# Reading a binder against a Rieske domain-containing protein, one mutant at a time

One residue stands out in this target site: a lone glutamate, the only charged side chain in a patch otherwise made of glycines, small polar residues and a few greasy ones. What does a small helical binder need to place around it?

The target is a Rieske domain-containing protein from Flavobacteriaceae. The binder is a 76-residue minibinder. Structures and binding verdicts alike are computed here; none is a laboratory measurement.

Target sequence: MKKILLGILILILAGSCKKDDAIQAGCVSVLLPNYSFDTGNAINLNLPQYSGLQFSGNSLYVSGYSVMGFYLYNSGGSFVAFEASDPAHAPSSCSRMTLSGIELTCQCDDGNKYELLTGQQTAGATGHCLKAYRVEQNGSIIRVYN

Starting binder sequence: HSQLERELERRQARIDNAALRELQEIAEEYKRQATDPRSKQIVRYVEDLIRYGRKAPPHRRQRYIEVIIENIELLQ

Predicted complex (target, then binder):
Amino acid sequence: MKKILLGILILILAGSCKKDDAIQAGCVSVLLPNYSFDTGNAINLNLPQYSGLQFSGNSLYVSGYSVMGFYLYNSGGSFVAFEASDPAHAPSSCSRMTLSGIELTCQCDDGNKYELLTGQQTAGATGHCLKAYRVEQNGSIIRVYN
Amino acid sequence: HSQLERELERRQARIDNAALRELQEIAEEYKRQATDPRSKQIVRYVEDLIRYGRKAPPHRRQRYIEVIIENIELLQ
């Protein structure tokens, strides 16, 4: 208990960095098309295919929306959704990224990697970030839209 | 970027590294005490987040620290 409170105090003393700018800071995803979509009530945590998303650190690939589908990820405090197509180039047969842990890897042999927590590039050519989608939770329904 | 901005990044990195060390010690304590699969999963996830947070540049590291704390609180 004391160590958790000390950790929180350290963060407070570290200052007041704004939280909502992590994806926007110094990166771009302009090479991907901007398709409108809305999952509505389709992603329901009470359904077996989605129930694993209620656990911290779990993610799920969701097809049928966006450019090449998206990854929906439970960070433990919130859900985030990121486009599965590599933002560093136009969509192609190799550009749908694969997930290991919280790291997405492009299949085009370009060395591009990204992490799901912030959407920032962790390997390969710098300056790109995952294309984020809006996420709203209402009870067991996770709505992802653009 | 400016000389001031680089100095602030260095100070922030030292603070963040100290926070990660404290969070590592807390996570190790929970690891020794965890008996149920749910708590063990959260501890493993926290260990992964600490590892990634240590490698992250300063402007991403605070987000890792925030999420680590949120998950440790689930163990209470």
């Amino acid at each position: 208990m004391k160590k958790i409170l000390l950790g929180i105090l350290i963060l407070i003393l570290a200052g007041s960095c704004k939280k909502d700018d992590a994806i926007q800071a110094g990166c771009v995803s302009v090479l991907l098309p901007n398709y409108s979509f809305d999952t509505g009530n389709a992603i329901n945590l009470n359904l077996p295919q989605y129930s694993g998303l209620q656990f911290s650190g779990n993610s799920l690939y969701v097809s049928g929306y966006s450019v090449m589908g998206f990854y929906l990820y439970n960070s433990g405090g919130s859900f985030v959704a990121f486009e599965a197509s590599d933002p560093a180039h136009a969509p192609s047969s190799c550009s749908r990224m694969t997930l290991s842990g919280i790291e997405l890897t492009c299949q085009c042999d370009d060395g591009n990697k990204y992490e799901l927590l912030t959407g920032q590039q962790t390997a390969g050519a710098t300056g790109h970030c995952l294309k984020a989608y809006r996420v709203e939770q209402n009870g067991s329904i996770i709505r992802v839209y653009n | 970027h400016s000389q001031l901005e680089r100095e602030l990044e260095r100070r922030q990195a030292r603070i963040d590294n100290a926070a990660l060390r404290e969070l590592q010690e807390i996570a190790e304590e929970y690891k020794r005490q965890a008996t149920d699969p749910r708590s063990k999963q959260i501890v493993r996830y926290v260990e992964d987040l600490i590892r990634y947070g240590r490698k992250a540049p300063p402007h991403r590291r605070q987000r890792y620290i925030e999420v680590i704390i949120e998950n440790i609180e689930l163990l209470q």

The glutamate is Glu115 of the target. In the starting model, Arg60 on the binder's helix 3 forms a salt bridge with it, and Tyr64, one turn along, hydrogen-bonds to it. Helix 2 lies alongside: its Tyr45 reaches the target's Tyr73 and Ser75, while its Tyr52 rests on the target's Ile102. Each mutant below is compared with the working design, the best predicted binder so far.

## I26D/R60Y/V67S

How does I26D/R60Y/V67S change binding to the target?

Prediction: it erodes binding. The binder's Arg60 gives up its salt bridge with the target's Glu115, and Tyr60 hydrogen-bonds to the target's Gln120 instead. On the same helix, Ser67 keeps contact with the target's Leu117 but not Ser75. Losing a positive charge beside an acid probably hurts, though the three changes can't be separated. The working design stays as it was.

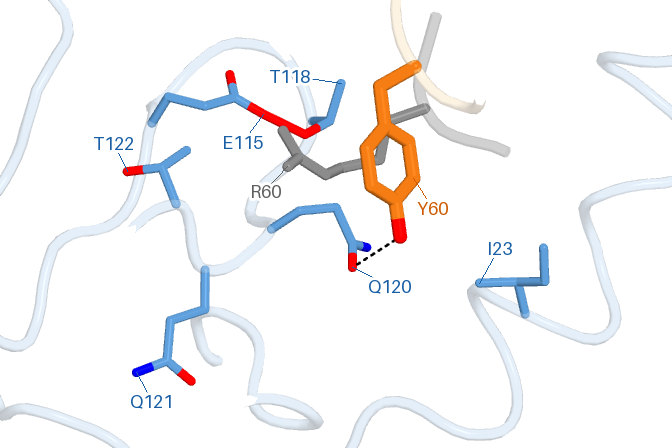
R60Y in close-up, with the old side chain gray, the new one orange, and target residues including Glu115 and Gln120 blue. Dashes in these pictures mark polar contacts in a single prediction; only those that persist from model to model count as bonds in the text.

## Q41D/Y52D/E70R

Would Q41D/Y52D/E70R leave the binder binding the target any differently from the working design?

Prediction: yes, more weakly. On helix 2, Gln41 had hydrogen-bonded to the backbone of the target's Ser56, and Asp41 makes no steady contact. Tyr52 had covered the target's Ile102, which Asp52 only grazes. A short, charged side chain is likely a poor partner for a greasy isoleucine. Arg70, on helix 3, gains little. The working design is kept.

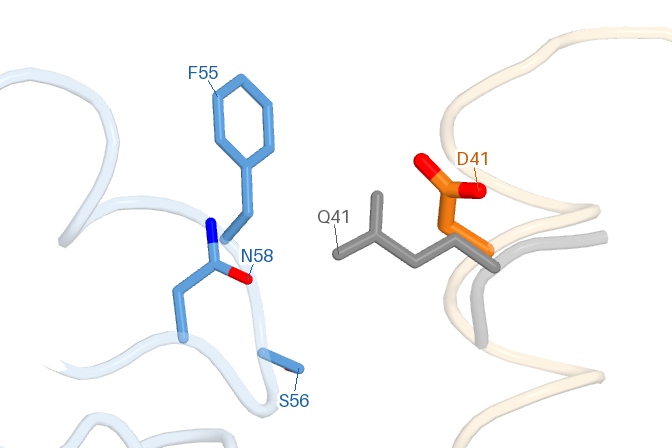
Q41D in close-up, with the target's Phe55, Ser56 and Asn58.

## E66D/E73D

Does E66D/E73D leave binding unchanged?

Prediction: yes, about the same. Both changes sit on helix 3 and keep the negative charge while shortening the side chain. Glu66 had a salt bridge with the target's Lys19, and Asp66 loses it; position 73 touches nothing steadily before or after. That salt bridge therefore seems to contribute little. The working design does not change.

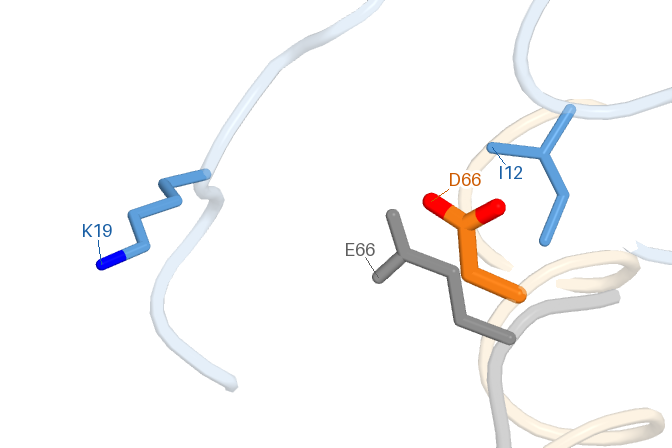
E66D in close-up, with the target's Ile12 and Lys19.

## A19L/Y52R/L74Q

How does A19L/Y52R/L74Q change binding to the target?

Prediction: it boosts binding. On helix 2, Arg52 still lies against the target's Ile102, as Tyr52 did. On helix 3, Leu74 had only grazed the target, whereas Gln74 hydrogen-bonds to the backbone of Gly76. Leu19, on helix 1, now touches the target's Leu13. A polar side chain plausibly suits the exposed backbone at Gly76, but the gain belongs to the trio. All three changes are carried forward.

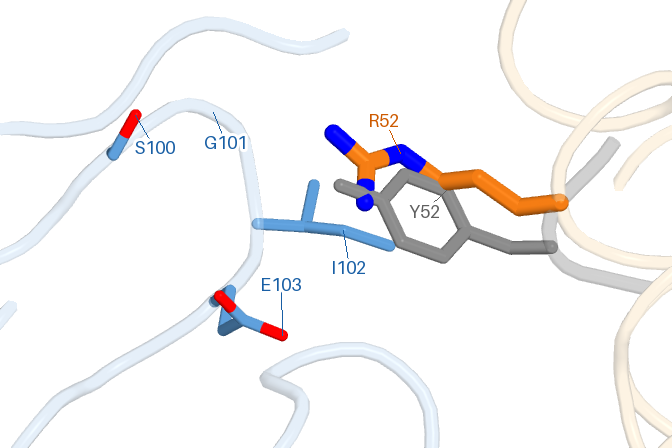
Y52R in close-up, with the target's Ser100, Gly101, Ile102 and Glu103.

## E22R/E25L/L49F

Would E22R/E25L/L49F leave the binder binding the target any differently from the working design?

Prediction: yes, more weakly. On helix 1, Glu25 had a salt bridge with the target's Lys2, which Leu25 cannot form, and Arg22 loses Glu22's contact with the target's Leu6. On helix 2, Phe49 actually presses more firmly on the target's Ile102 and Leu117 than Leu49 did. More aromatic contact evidently doesn't rescue the mutant; the lost charge pairing may be part of the cost. The working design stands.

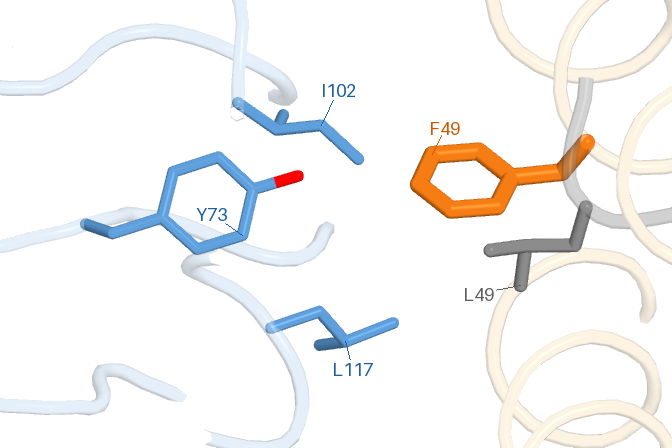
L49F in close-up, with the target's Tyr73, Ile102 and Leu117.

## L19F/R52E/Q74E

Does L19F/R52E/Q74E leave binding unchanged?

Prediction: no, binding goes down, and by a large margin. The model no longer places the binder reliably, so the new contacts can't be read. What is at stake is Arg52 against the target's Ile102, Gln74 on the backbone of Gly76, and Leu19 on Leu13. Two of the changes add negative charge to a binder facing the target's Glu115, which may repel. The working design is retained.

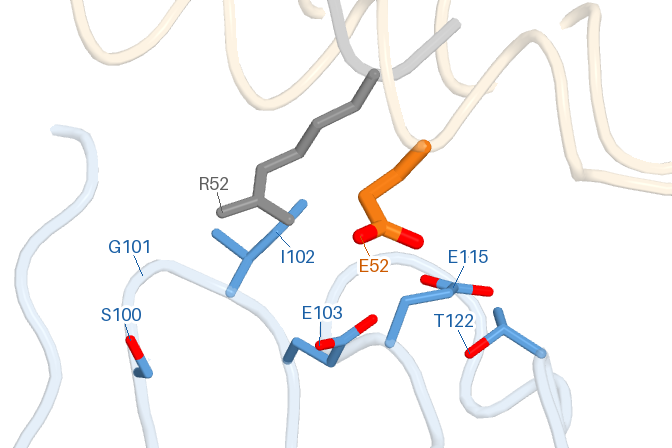
R52E in close-up, with target residues including Ile102, Glu103 and Glu115.

## R38I/R63S/N71Q

How does R38I/R63S/N71Q change binding to the target?

Prediction: it erodes binding severely. On helix 3, Ser63 merely skims the target's Leu117 and Thr118, where Arg63 had rested on both. Gln71 keeps the hydrogen bond to Ser56 but swaps the backbone of Ser75 for that of Gly76. On helix 2, Ile38 still touches the target's Phe55. The short serine's lost reach is a likely contributor, not a proven one. The working design remains.

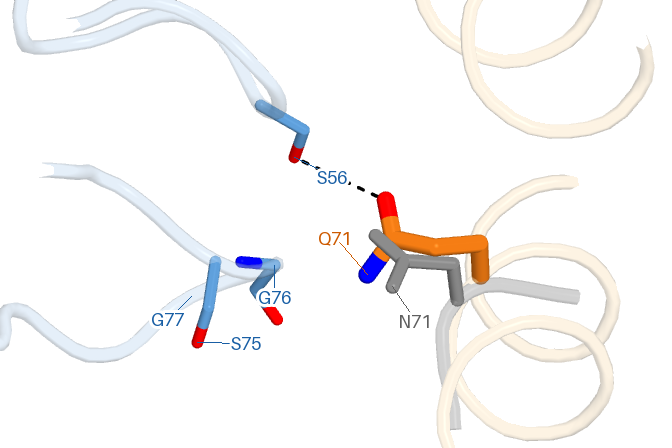
N71Q in close-up, with the target's Ser56, Ser75, Gly76 and Gly77.

## I42F/Y64D/E66D

Would I42F/Y64D/E66D leave the binder binding the target any differently from the working design?

Prediction: yes, far more weakly. On helix 3, Tyr64 had hydrogen-bonded to the target's Glu115, and Asp64 keeps only a contact with Leu117. The neighboring Arg60 loses its salt bridge with Glu115 as well. Phe42, on helix 2, gains contact with the target's Ser56, while Asp66 drops Glu66's contact with Cys17. Putting an acid next to the target's acid is the probable problem. The working design is unaltered.

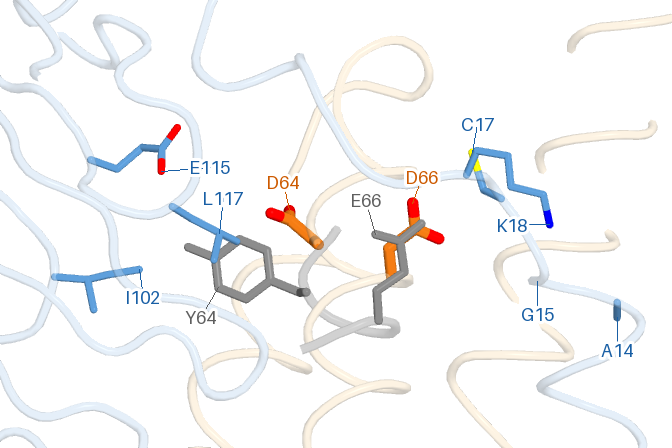
Y64D and E66D in close-up, with target residues including Cys17, Glu115 and Leu117.

## L8R/Q41N/Q74K

Does L8R/Q41N/Q74K leave binding unchanged?

Prediction: no, binding goes up. On helix 2, the shorter Asn41 still touches the target's Phe55 and hydrogen-bonds to the backbone of Ser56, giving up only a bond to Asn58. On helix 3, Lys74 keeps the hydrogen bond to the backbone of Gly76 and adds contact there. Position 8, on helix 1, has no steady contact either way. These contacts don't clearly explain the gain. All three changes join the working design.

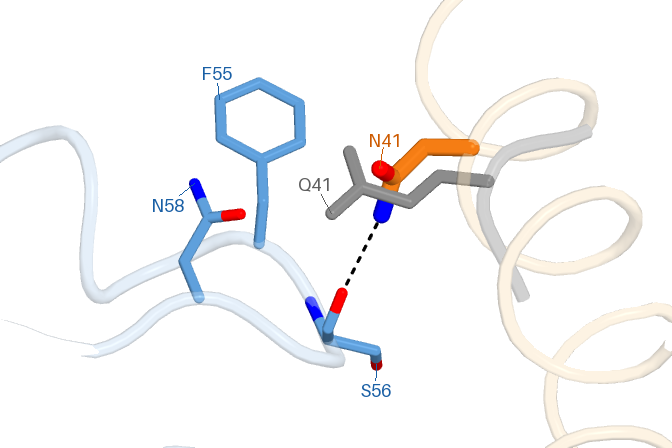
Q41N in close-up, with the target's Phe55, Ser56 and Asn58.

## Y45L/V67Q

How does Y45L/V67Q change binding to the target?

Prediction: it erodes binding drastically, and the binder's placement becomes unreliable. Tyr45, on helix 2, had hydrogen-bonded to the target's Tyr73 and to the backbone of Ser75 while covering Ser56 and Gly57. Val67, on helix 3, had sat on Ser75 and Leu117. Leucine has no hydroxyl, so it cannot replace Tyr45's side-chain hydrogen bonds, a likely loss. The share due to V67Q is unknown. The working design holds.

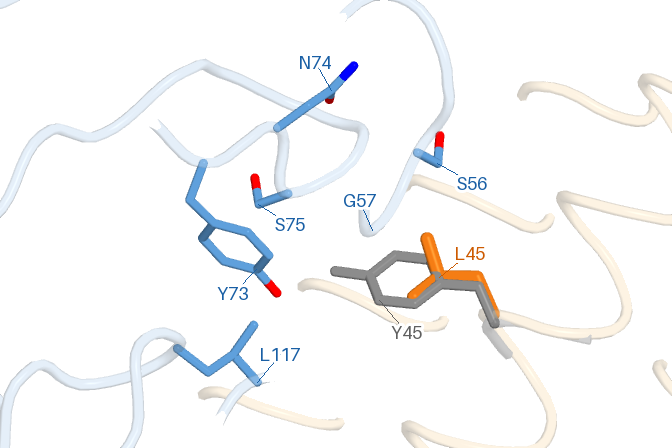
Y45L laid onto the earlier design's pose, with target residues including Ser56, Tyr73 and Ser75.

## Y64N/N71H

Would Y64N/N71H leave the binder binding the target any differently from the working design?

Prediction: yes, far more weakly, again without a dependable placement. Both residues are on helix 3. Tyr64 had bonded to the target's Glu115 and covered Ile102 and Leu117; Asn71 had hydrogen-bonded to Ser56 and to the backbone of Ser75. Asparagine is smaller than tyrosine and has no ring, so it probably leaves greasy surface uncovered. The two changes can't be told apart. The working design persists.

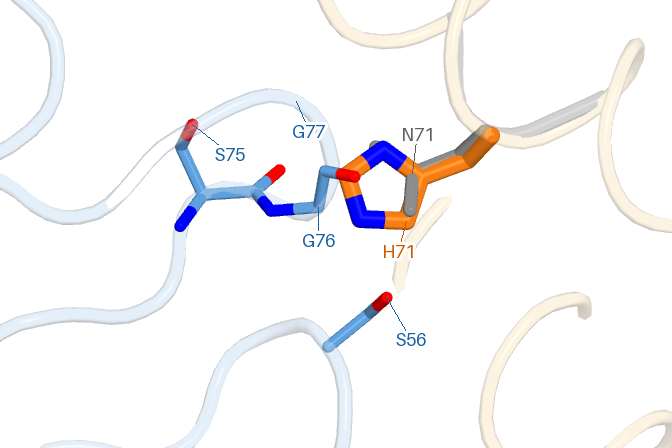
N71H laid onto the earlier design's pose, with the target's Ser56, Ser75, Gly76 and Gly77.

## I42T/K74Q

Does I42T/K74Q leave binding unchanged?

Prediction: no, binding goes up. K74Q restores glutamine on helix 3, which keeps the hydrogen bond to the backbone of the target's Gly76 but loses lysine's extra contact. On helix 2, Thr42 only brushes the target's Ser56, just as Ile42 did. A polar threonine may sit more comfortably near a serine, but the contacts themselves hardly explain the gain. Both changes enter the working design.

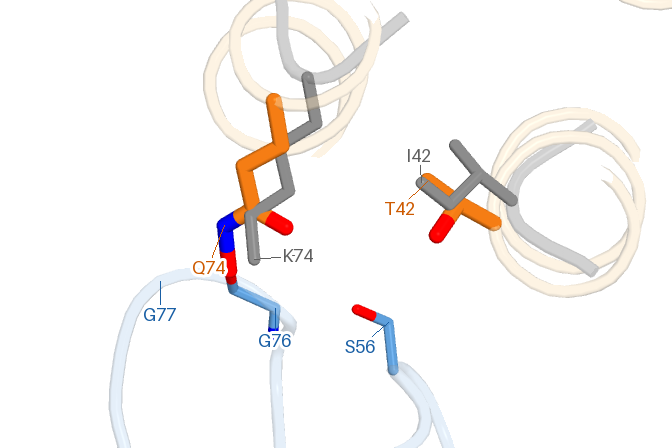
K74Q and I42T in close-up, with the target's Ser56, Gly76 and Gly77.

## E22D/R52T/Q62N

How does E22D/R52T/Q62N change binding to the target?

Prediction: it erodes binding heavily. On helix 2, Thr52 touches the target's Ile102 and Glu115, yet it lacks arginine's positive charge, a plausible handicap near an acid. Elsewhere, Arg38 loses its hydrogen bond to the backbone of the target's Gln54, and Asn71 loses its own to that of Ser75. Positions 22 and 62 change little in contact. The working design carries on.

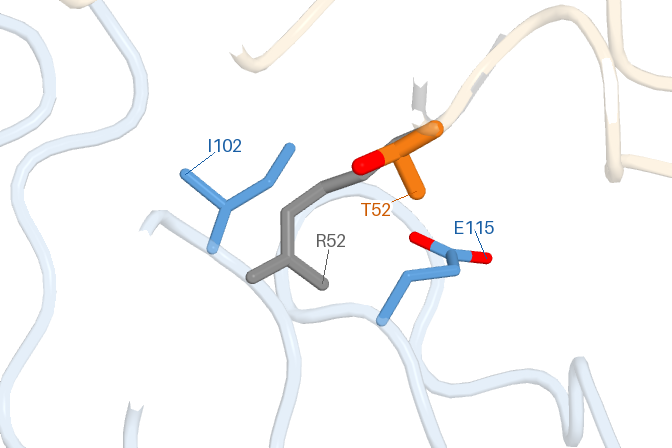
R52T in close-up, the old binder laid onto the new pose, with the target's Ile102 and Glu115.

## N17F/Y30H/R38Y

Would N17F/Y30H/R38Y leave the binder binding the target any differently from the working design?

Prediction: no, essentially no differently. On helix 2, Arg38 had hydrogen-bonded to the backbone of the target's Gln54; Tyr38 instead rests on Gln54 and Phe55. An aromatic ring beside phenylalanine may make up for the lost bond. Positions 17 and 30, on helix 1, have no steady contact before or after. The working design stays put.

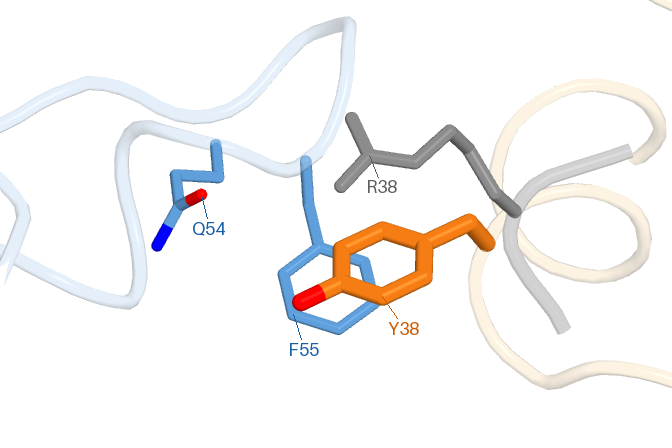
R38Y in close-up, with the target's Gln54 and Phe55.

## L19H/R38K/Q74L

Does L19H/R38K/Q74L leave binding unchanged?

Prediction: yes, about the same. On helix 2, Lys38 trades Arg38's hydrogen bond for contact with the target's Gln54 and Phe55. On helix 3, Leu74 cannot hydrogen-bond through its side chain, but rests on Gly76. His19, on helix 1, touches the target's Leu13. The bond from Gln74 thus looks helpful at most, not essential, unless another change hides its loss. The working design is not replaced.

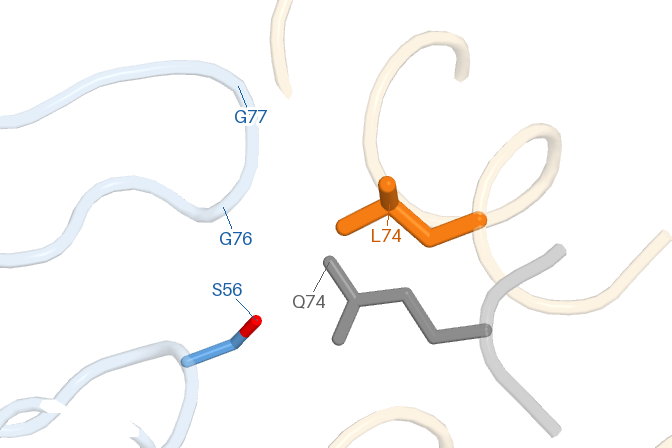
Q74L in close-up, with the target's Ser56, Gly76 and Gly77.

## Q62W/Y64H/I69P

How does Q62W/Y64H/I69P change binding to the target?

Prediction: it erodes binding greatly, and no reliable placement survives. All three changes fall on helix 3. Tyr64 had bonded to the target's Glu115 and covered Leu117, Gln62 had grazed Cys17, and Ile69 had no steady contact. Proline commonly disrupts helices, so I69P could damage the helix that carries Tyr64; Y64H may also matter. The working design endures.

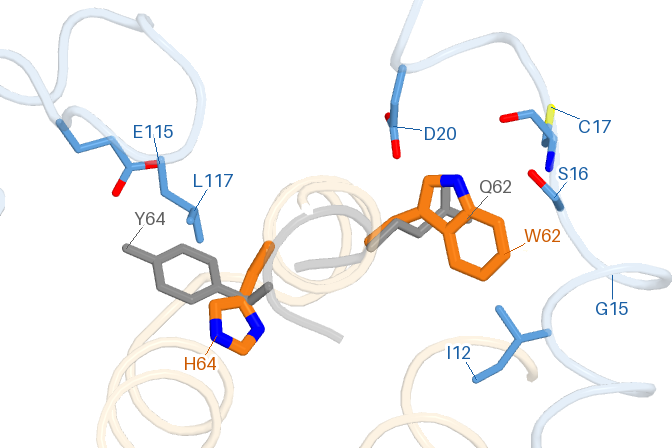
Y64H and Q62W laid onto the earlier design's pose, with target residues including Cys17, Glu115 and Leu117.

## T42I/D48E

Would T42I/D48E leave the binder binding the target any differently from the working design?

Prediction: yes, more weakly. Both changes are on helix 2. Ile42 brushes the target's Ser56 no more than Thr42 did, and position 48 touches nothing steadily. Arg38 loses its hydrogen bond to the backbone of the target's Gln54, while helix 1 gains scattered contacts. Isoleucine's greasier surface may suit this spot less, but D48E came with it. The working design is unchanged.

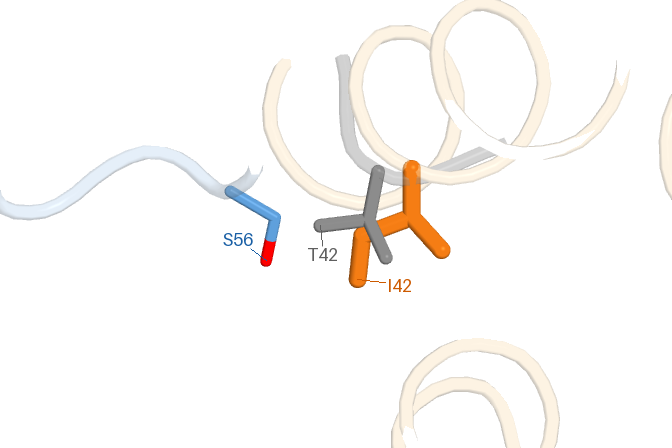
T42I in close-up, with the target's Ser56.

## The best design

The best predicted binder is the working design with L8R, A19L, Q41N, I42T, Y52R and L74Q. Its predicted binding is far stronger than the start's, and its modelled interface is confident.

Final binder sequence: HSQLERERERRQARIDNALLRELQEIAEEYKRQATDPRSKNTVRYVEDLIRRGRKAPPHRRQRYIEVIIENIEQLQ

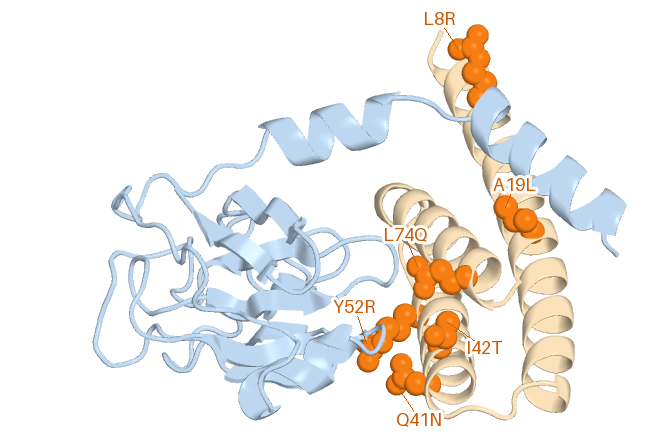
The whole final complex, with the target pale blue, the binder pale orange, and side chains that differ from the start shown as orange spheres.

## What does this target want from a binder?

The predictions favor a positive charge and a tyrosine around the target's Glu115: Arg60 for the salt bridge, Tyr64 for a hydrogen bond and cover over Leu117. Every replacement tried at 64 (Asp, Asn, His) falls in a much weaker mutant, though always with companions. At 52, arginine against Ile102 is favored; Asp, Glu and Thr all appear in weaker mutants.

Around the target's Ser56, Tyr73 and Ser75, they favor keeping Tyr45 and Asn71, whose side chains supply hydrogen bonds. Asn41 serves the backbone of Ser56, and Val67 and Arg63 cover Leu117. None of these was tested alone.

Some positions are forgiving. Arginine, tyrosine and lysine at 38 come out about equal. At 74, glutamine and lysine both occur in improved designs, and even leucine appears without a clear penalty; glutamate does not share that record. Threonine at 42 looks preferable to isoleucine, with doubt.

What should be avoided? New acids at 41, 52, 64 or 74 appear only in mutants predicted to bind more weakly, as does proline within helix 3. Extra contact is no guarantee either: Phe49 and Phe42 both gained it in mutants that lost ground.